User: The target is a Vibrio oxidoreductase of the Gfo/Idh/MocA family, possibly just one domain of it.
Target sequence: MIKWGVIGPGRIAHNFARGISVTKDAVIHAVASRNKQRAQQFADEYRIATVYGDYQALTQDHDIDIIYIATPHAFHYEQA
The starting binder is a 112-residue nanobody, numbered sequentially along its chain.
Nanobody sequence: EVQLVESGGGLVQAGGSLRLSCVASGITIDNELLAWYRQPPGNERDWVATIIGDITLYADSVKGRFTVSRDNAKNTLYLQMNSLEPEDTATYYCWDLEGDIWGQGTLVTVSS

The predicted pose of the binder on its target:
Amino acid sequence: MIKWGVIGPGRIAHNFARGISVTKDAVIHAVASRNKQRAQQFADEYRIATVYGDYQALTQDHDIDIIYIATPHAFHYEQA
Amino acid sequence: EVQLVESGGGLVQAGGSLRLSCVASGITIDNELLAWYRQPPGNERDWVATIIGDITLYADSVKGRFTVSRDNAKNTLYLQMNSLEPEDTATYYCWDLEGDIWGQGTLVTVSS
């Protein structure tokens, strides 16, 4: 089971989350935004267990295998 | 209001170095995801580097040559560019994730 962290819960992140929801061996474990209310709304929609208001807290979460950074042009995704 | 202002660009010979600066106002950069992008002449804007907390990430084409850092006291993001090649010629932009705010850019020209 690959556990994802998501940074930047916007339109790009929603597309990613929908893709993960049909993937059997992956789950979104955590989401982070400087706007914690927006991160919480995203987490509620996709049933994500952990919400961070601080990007550094997400990057230090040892339960995350890979971080999706929802920036322009999806090729900017990197594993933490 | 949030503003990002890049500076430090210029003409440099291949193999040379430059340090770009991005001064932020309206936000404090210590809890932000910030990135450098570049737009080569006649081409689309490409990702260069990202800084998140204590993590730095680089495009393969610049890895080992470029270093991103920040100075929280000066509210400034830096891009140290070493071993510059003509292919690094571009306008360099800094970008803030949460605000989706771009600076106006600073031109770097690398001559052979």
Where does it sit?

Model: On a surface of strands, loops and helices that includes target residues I7, G8, R34, R38, Y55, I69, T71 and F75. All structures and binding effects here are computed from modelled interfaces, not measured.

User: In the binder's CDR2, I52 rests on target I7, Y55 and I69, G53 grazes target Q56, and Y58 has no stable contact. Would binding be better or worse after I52R, G53A and Y58Q together?

Model: Far worse, by prediction, and the mutant has no reliable docked position. Putting a long, charged arginine against hydrophobic residues is a plausible cause, but the three substitutions are not separated.

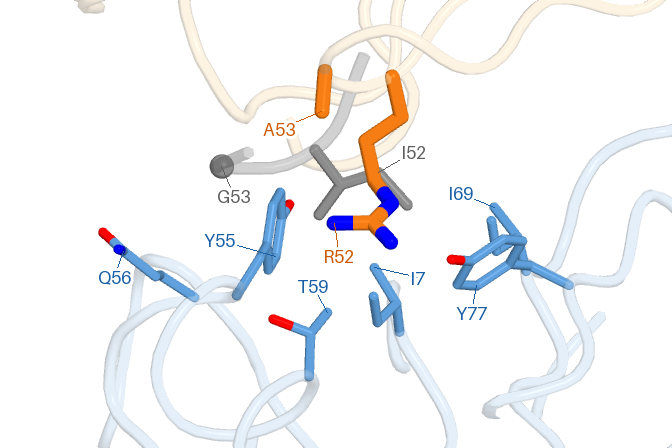
Binder I52R and G53A near target I7, Y55, Q56 and I69, with old side chains gray, new ones orange and target residues blue. Here and below, any dashes link polar atoms that lie close in one sampled model; the description keeps to bonds found in a majority of the models.

User: E98 in CDR3 hydrogen-bonds to target S33, Y55 and the R34 backbone, and forms a salt bridge with R38. Does E98M give the target a stronger partner than the parent sequence?

Model: No, a weaker one is predicted, and its placement is uncertain. Methionine has comparable reach but no carboxylate, so it presumably cannot sustain that polar network.

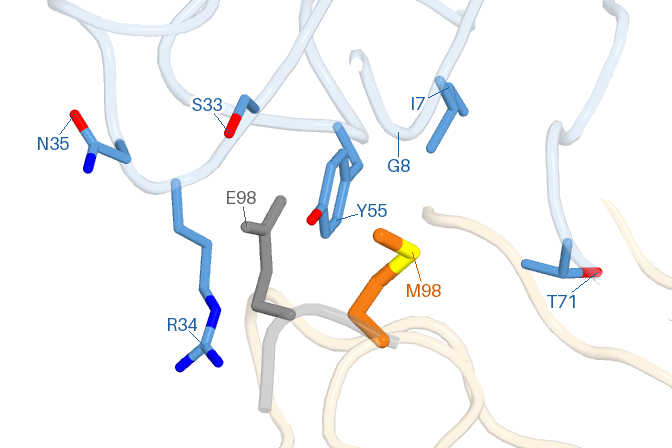
Binder E98M near target S33, R34 and Y55.

User: I55 in CDR2 leans on target T59. Can you tell me whether binding gets worse or better with I55L?

Model: Most likely neither, according to the model. Leucine keeps T59 and adds target Y77, while binder I52 loses target I69. These similar side chains seem to make an even trade, and the parent sequence stays.

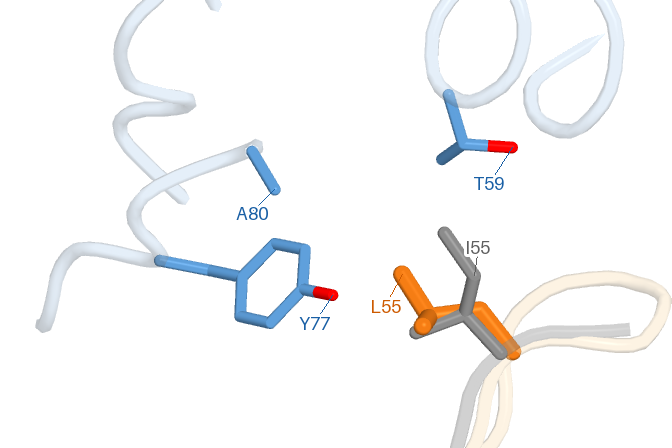
Binder I55L near target T59 and Y77.

User: E32 in CDR1 forms a salt bridge with target R34, G53 skims target Q56, and L97 in CDR3 lies against target G8 and Y55. Are E32Q, G53A and L97Y together tolerated without loss of affinity?

Model: Yes, and predicted affinity even improves, making this the parent sequence. Q32 gives up the salt bridge, A53 settles against target Q56, and Y97 covers target G8 and T71. Binder N31 gains a hydrogen bond to the Q56 backbone, and binder L33 and W47 reach target T71 and H73, respectively. Fuller packing may outweigh the lost charge pair, though no single substitution can be credited.

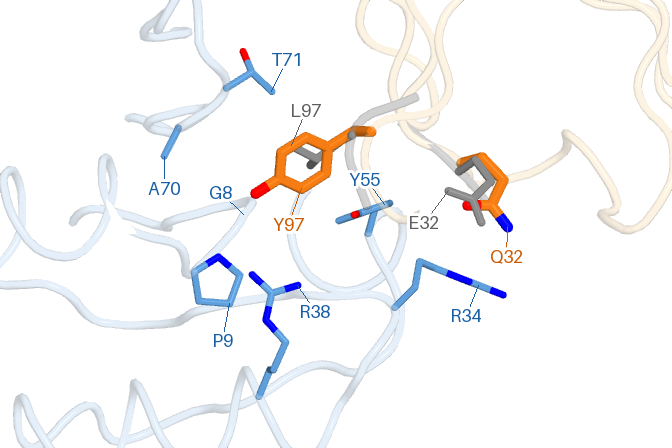
Binder L97Y and E32Q near target G8, R34, Y55 and T71.

User: L57 in CDR2 touches target F75. Is binding enhanced by L57D?

Model: No, predicted binding is essentially unaltered, so the substitution is not kept. Aspartate still meets F75, and binder T50 and I55 join it as W47 withdraws. The contacts around that ring appear simply to be redistributed.

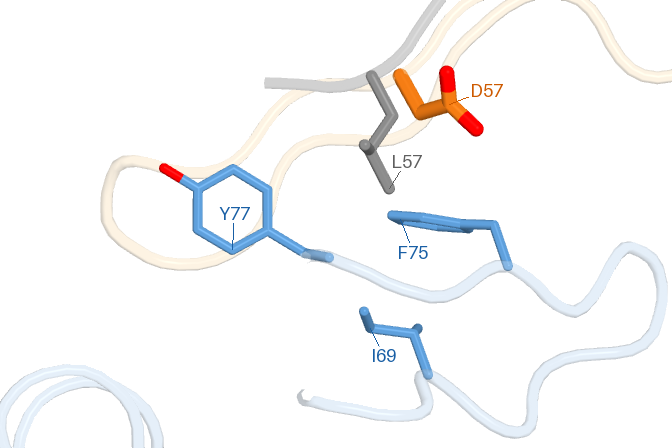
Binder L57D near target I69, F75 and Y77.

User: L33 in CDR1 sits against target Y55 and T71. Would the binder do better or worse after L33F?

Model: Worse, the prediction suggests. Phenylalanine keeps both and adds target I7 and I69, but binder W95 loses target P72. The larger ring may shift neighbouring loops, so touching more residues need not mean a better fit.

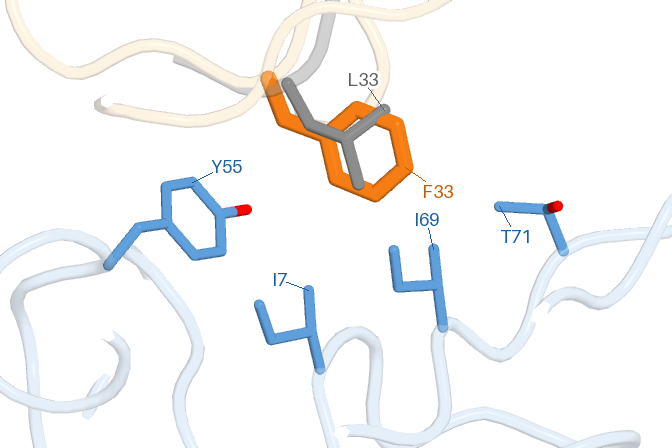
Binder L33F near target I7, Y55, I69 and T71.

User: Binder E98 still bonds with target S33, R34, R38 and Y55. Does E98Y make a stronger partner?

Model: No, the model expects a weaker one. Tyrosine lies against target R34 and N35 without the hydrogen bonds or salt bridge, and binder N31 loses its bond to the target Q56 backbone. A bulky neutral ring seems a poor replacement for a carboxylate.

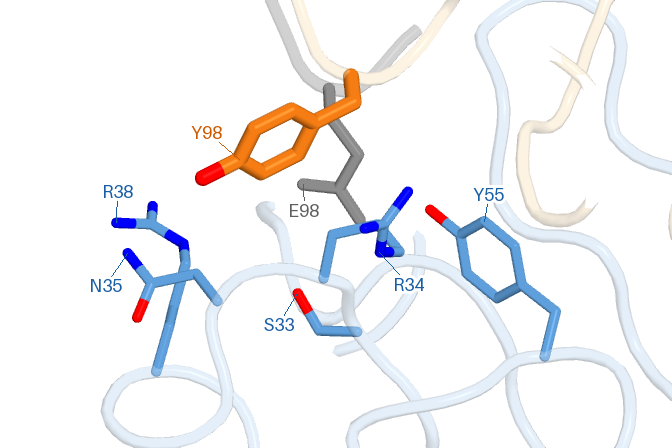
Binder E98Y near target S33, R34, N35, R38 and Y55.

User: Binder I52 contacts target I7, Y55 and I69. Does binding get worse or better with I52V?

Model: Better, most likely, in the prediction, and this becomes the parent sequence. Valine retains I7 and Y55 but drops I69 in this model. The contacts alone do not explain the gain; perhaps a smaller branched side chain fits more comfortably.

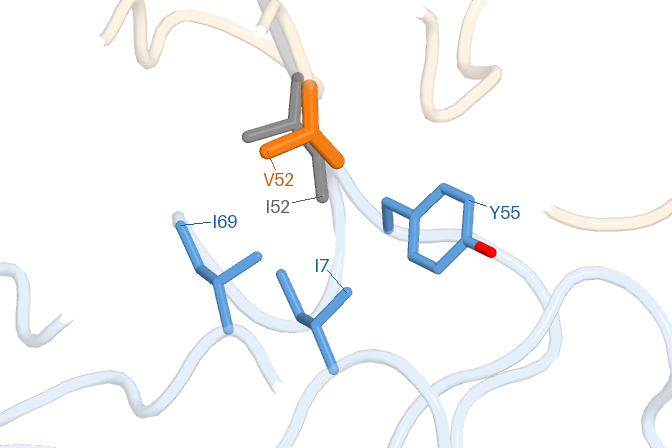
Binder I52V near target I7, Y55 and I69.

User: Binder L33 touches target Y55 and T71, T50 just brushes target F75, and L57 rests on it. Are L33Y, T50I and L57I tolerated together?

Model: No, predicted affinity is lost. Y33 contacts target I7, Y55 and I69 and hydrogen-bonds to the A70 backbone. I50 meets target T71, I57 only grazes target I69, and binder Y97 loses T71. Crowding by a ring at 33 would agree with L33F, but the other substitutions may contribute.

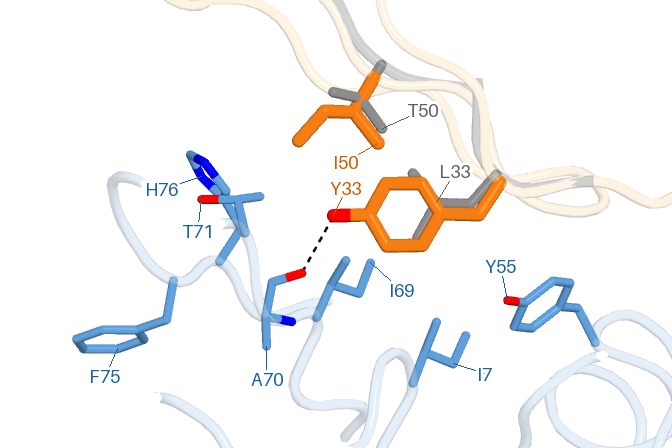
Binder L33Y and T50I near target I7, Y55, I69, A70, T71 and F75.

User: Binder Y97 covers target G8 and T71. Is binding enhanced by Y97S?

Model: No, it is predicted to be diminished. Serine makes no lasting contact with the target, probably because it is too short to span the space the ring fills.

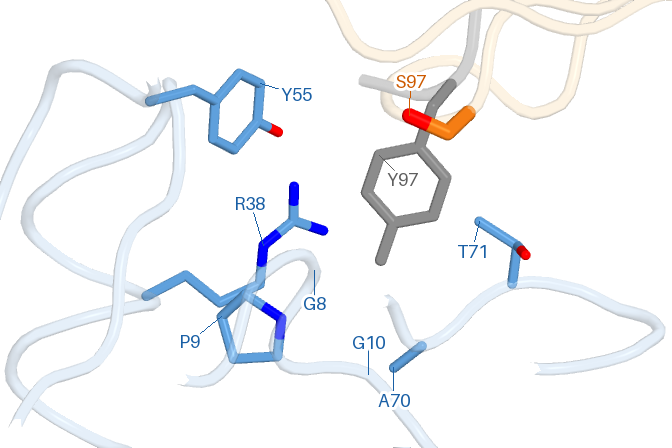
Binder Y97S near target G8, G10 and T71.

User: Binder L57 still rests on target F75. With V52 now present, would binding be better or worse after L57D?

Model: Better, the model indicates, so D57 enters the parent sequence. It stays on F75, which binder W47 leaves. Binder N31 trades hydrogen bonds with target D54 and the Y55 backbone for one with Q56, and binder Q32 gains one with target R34. Aspartate forms no evident polar bond itself, so the benefit may be indirect. Its earlier neutral result suggests that the surrounding sequence matters.

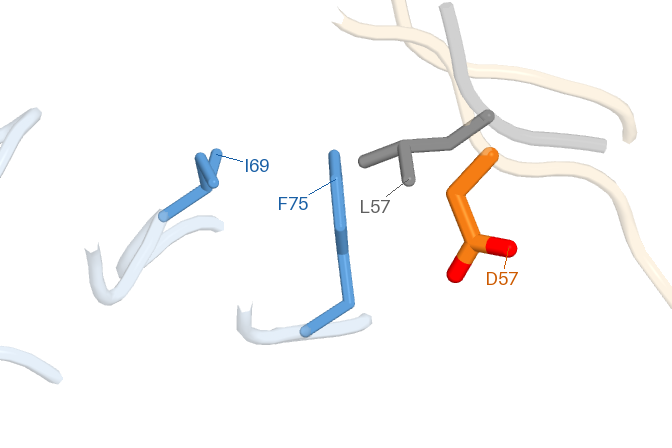
Binder L57D near target I69 and F75.

User: Binder I55 now touches target F75 and Y77. Y97 covers target G8 and T71 and hydrogen-bonds to the G8 and G10 backbone, while E98 holds its polar network. Do I55A, Y97M and E98D give the target a stronger partner?

Model: No, a much weaker one is predicted. A55 keeps only Y77, and M97 only T71. D98 still touches target R34 and bonds to Y55, but loses its bonds to S33, R38 and the R34 backbone. All three side chains shrink and shed contacts, so the loss may be shared among them.

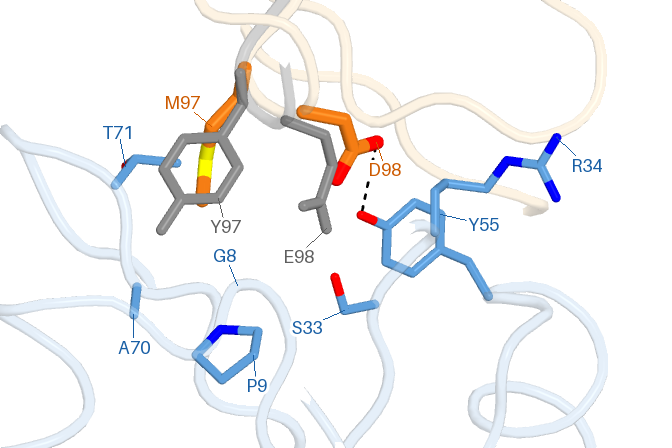
Binder E98D and Y97M near target G8, S33, R34, Y55 and T71.

User: Binder Q32 hydrogen-bonds to target R34. Does binding get worse or better with Q32R?

Model: Most likely far worse, going by the model. The new arginine lies against R34, bringing two positive charges together, and binder N31 loses target Q56. Repulsion is the likely reason, since both glutamate and glutamine can pair with R34.

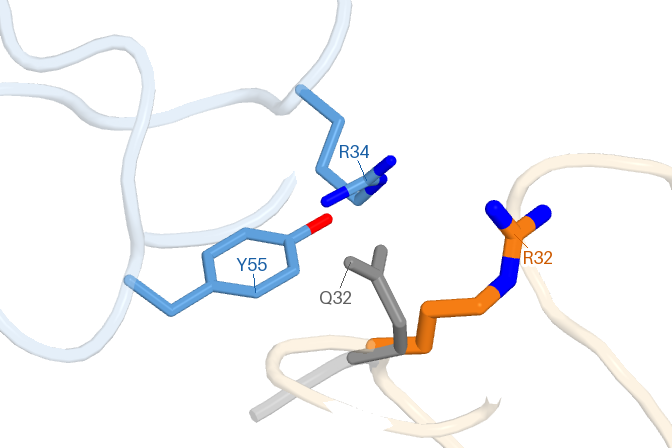
Binder Q32R near target R34 and Y55.

User: In the current parent sequence, V52 touches target I7, Y55 and I69. Is V52Y tolerated without loss of affinity?

Model: No, predicted affinity falls sharply, and no dependable binding arrangement emerges. Tyrosine is probably too large for this spot, consistent with valine outperforming isoleucine and with the poor showing of the arginine-containing mutant.

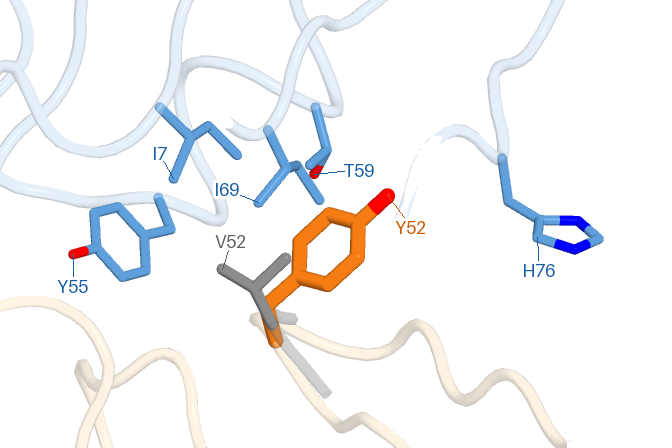
Binder V52Y near target I7, Y55 and I69.

User: Binder Y97 bonds to the backbone of target G8 and G10 and lies over G8 and T71. Is binding enhanced by Y97H?

Model: No, computed binding is diminished. Histidine preserves the packing but neither hydrogen bond, and binder E98 loses its bond to the target R34 backbone. A ring alone seems insufficient; tyrosine's length and hydroxyl probably matter too.

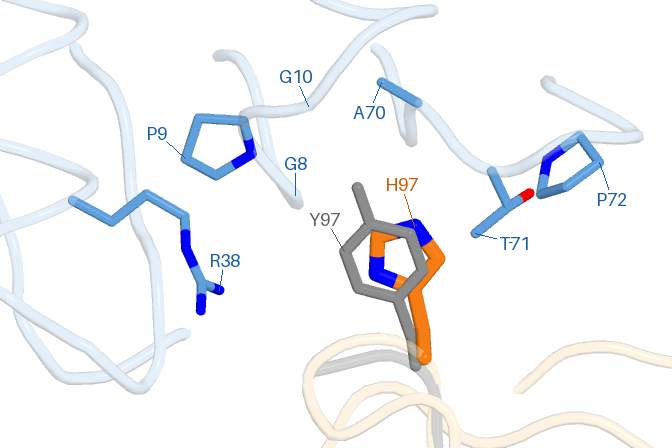
Binder Y97H near target G8, G10 and T71.

User: Binder E98 links target S33, Y55, the R34 backbone and R38. Would binding be better or worse after E98Q?

Model: Much worse, by prediction. Glutamine merely rests against R34, with the hydrogen bonds and salt bridge gone, and binder Q32 also loses its bond to R34. Because the shape hardly changes, this points to the negative charge as central.

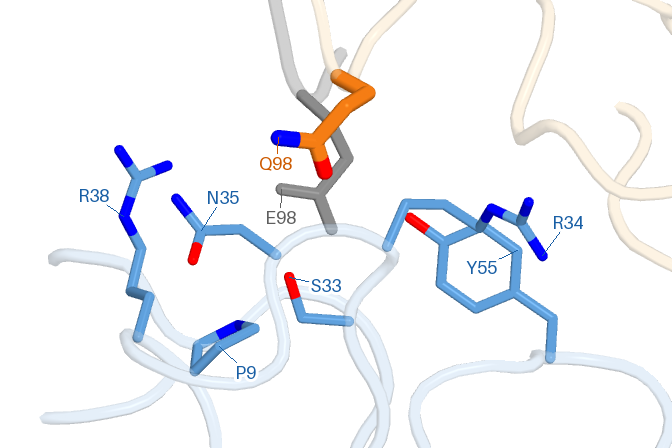
Binder E98Q near target S33, R34, R38 and Y55.

User: Which design comes out best overall?

Model: The one carrying E32Q, I52V, G53A, L57D and L97Y. It is predicted to bind far better than the starting nanobody, with a confidently modelled interface.
Its sequence: EVQLVESGGGLVQAGGSLRLSCVASGITIDNQLLAWYRQPPGNERDWVATIVADITDYADSVKGRFTVSRDNAKNTLYLQMNSLEPEDTATYYCWDYEGDIWGQGTLVTVSS

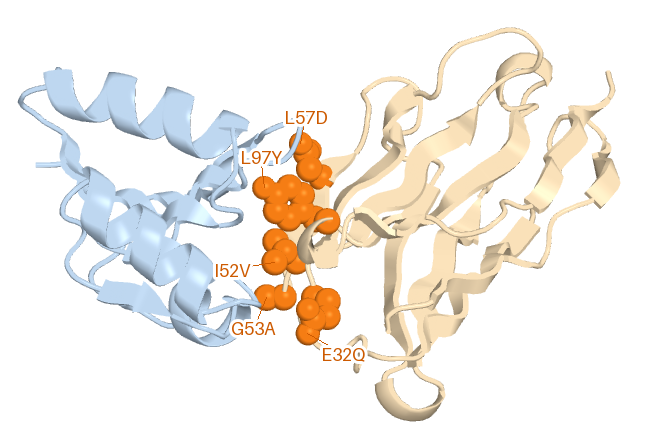
The whole final complex, with the target pale blue, the binder pale orange and side chains that differ from the start as orange spheres.

User: What does this target want from a binder?

Model: The predictions favor glutamate at binder position 98, with the charge and reach to engage target S33, R34, R38 and Y55. They favor tyrosine at 97, covering target G8 and T71 and bonding to the G8 and G10 backbone. The hydrophobic patch around target I7, Y55, I69 and T71 suits modest aliphatic side chains, valine at binder 52 and leucine at 33.

Around that core, binder Q32 and D96 pair with target R34, N31 with Q56, and W95 with P72, while binder T50, I55 and D57 meet target F75. Binder position 55 accepts leucine in the starting sequence, and aspartate at 57 helps only once V52 is present.

The predictions argue against bulky rings at binder positions 33 and 52, positive charge at 32, shorter side chains at 97, and loss of the carboxylate at 98.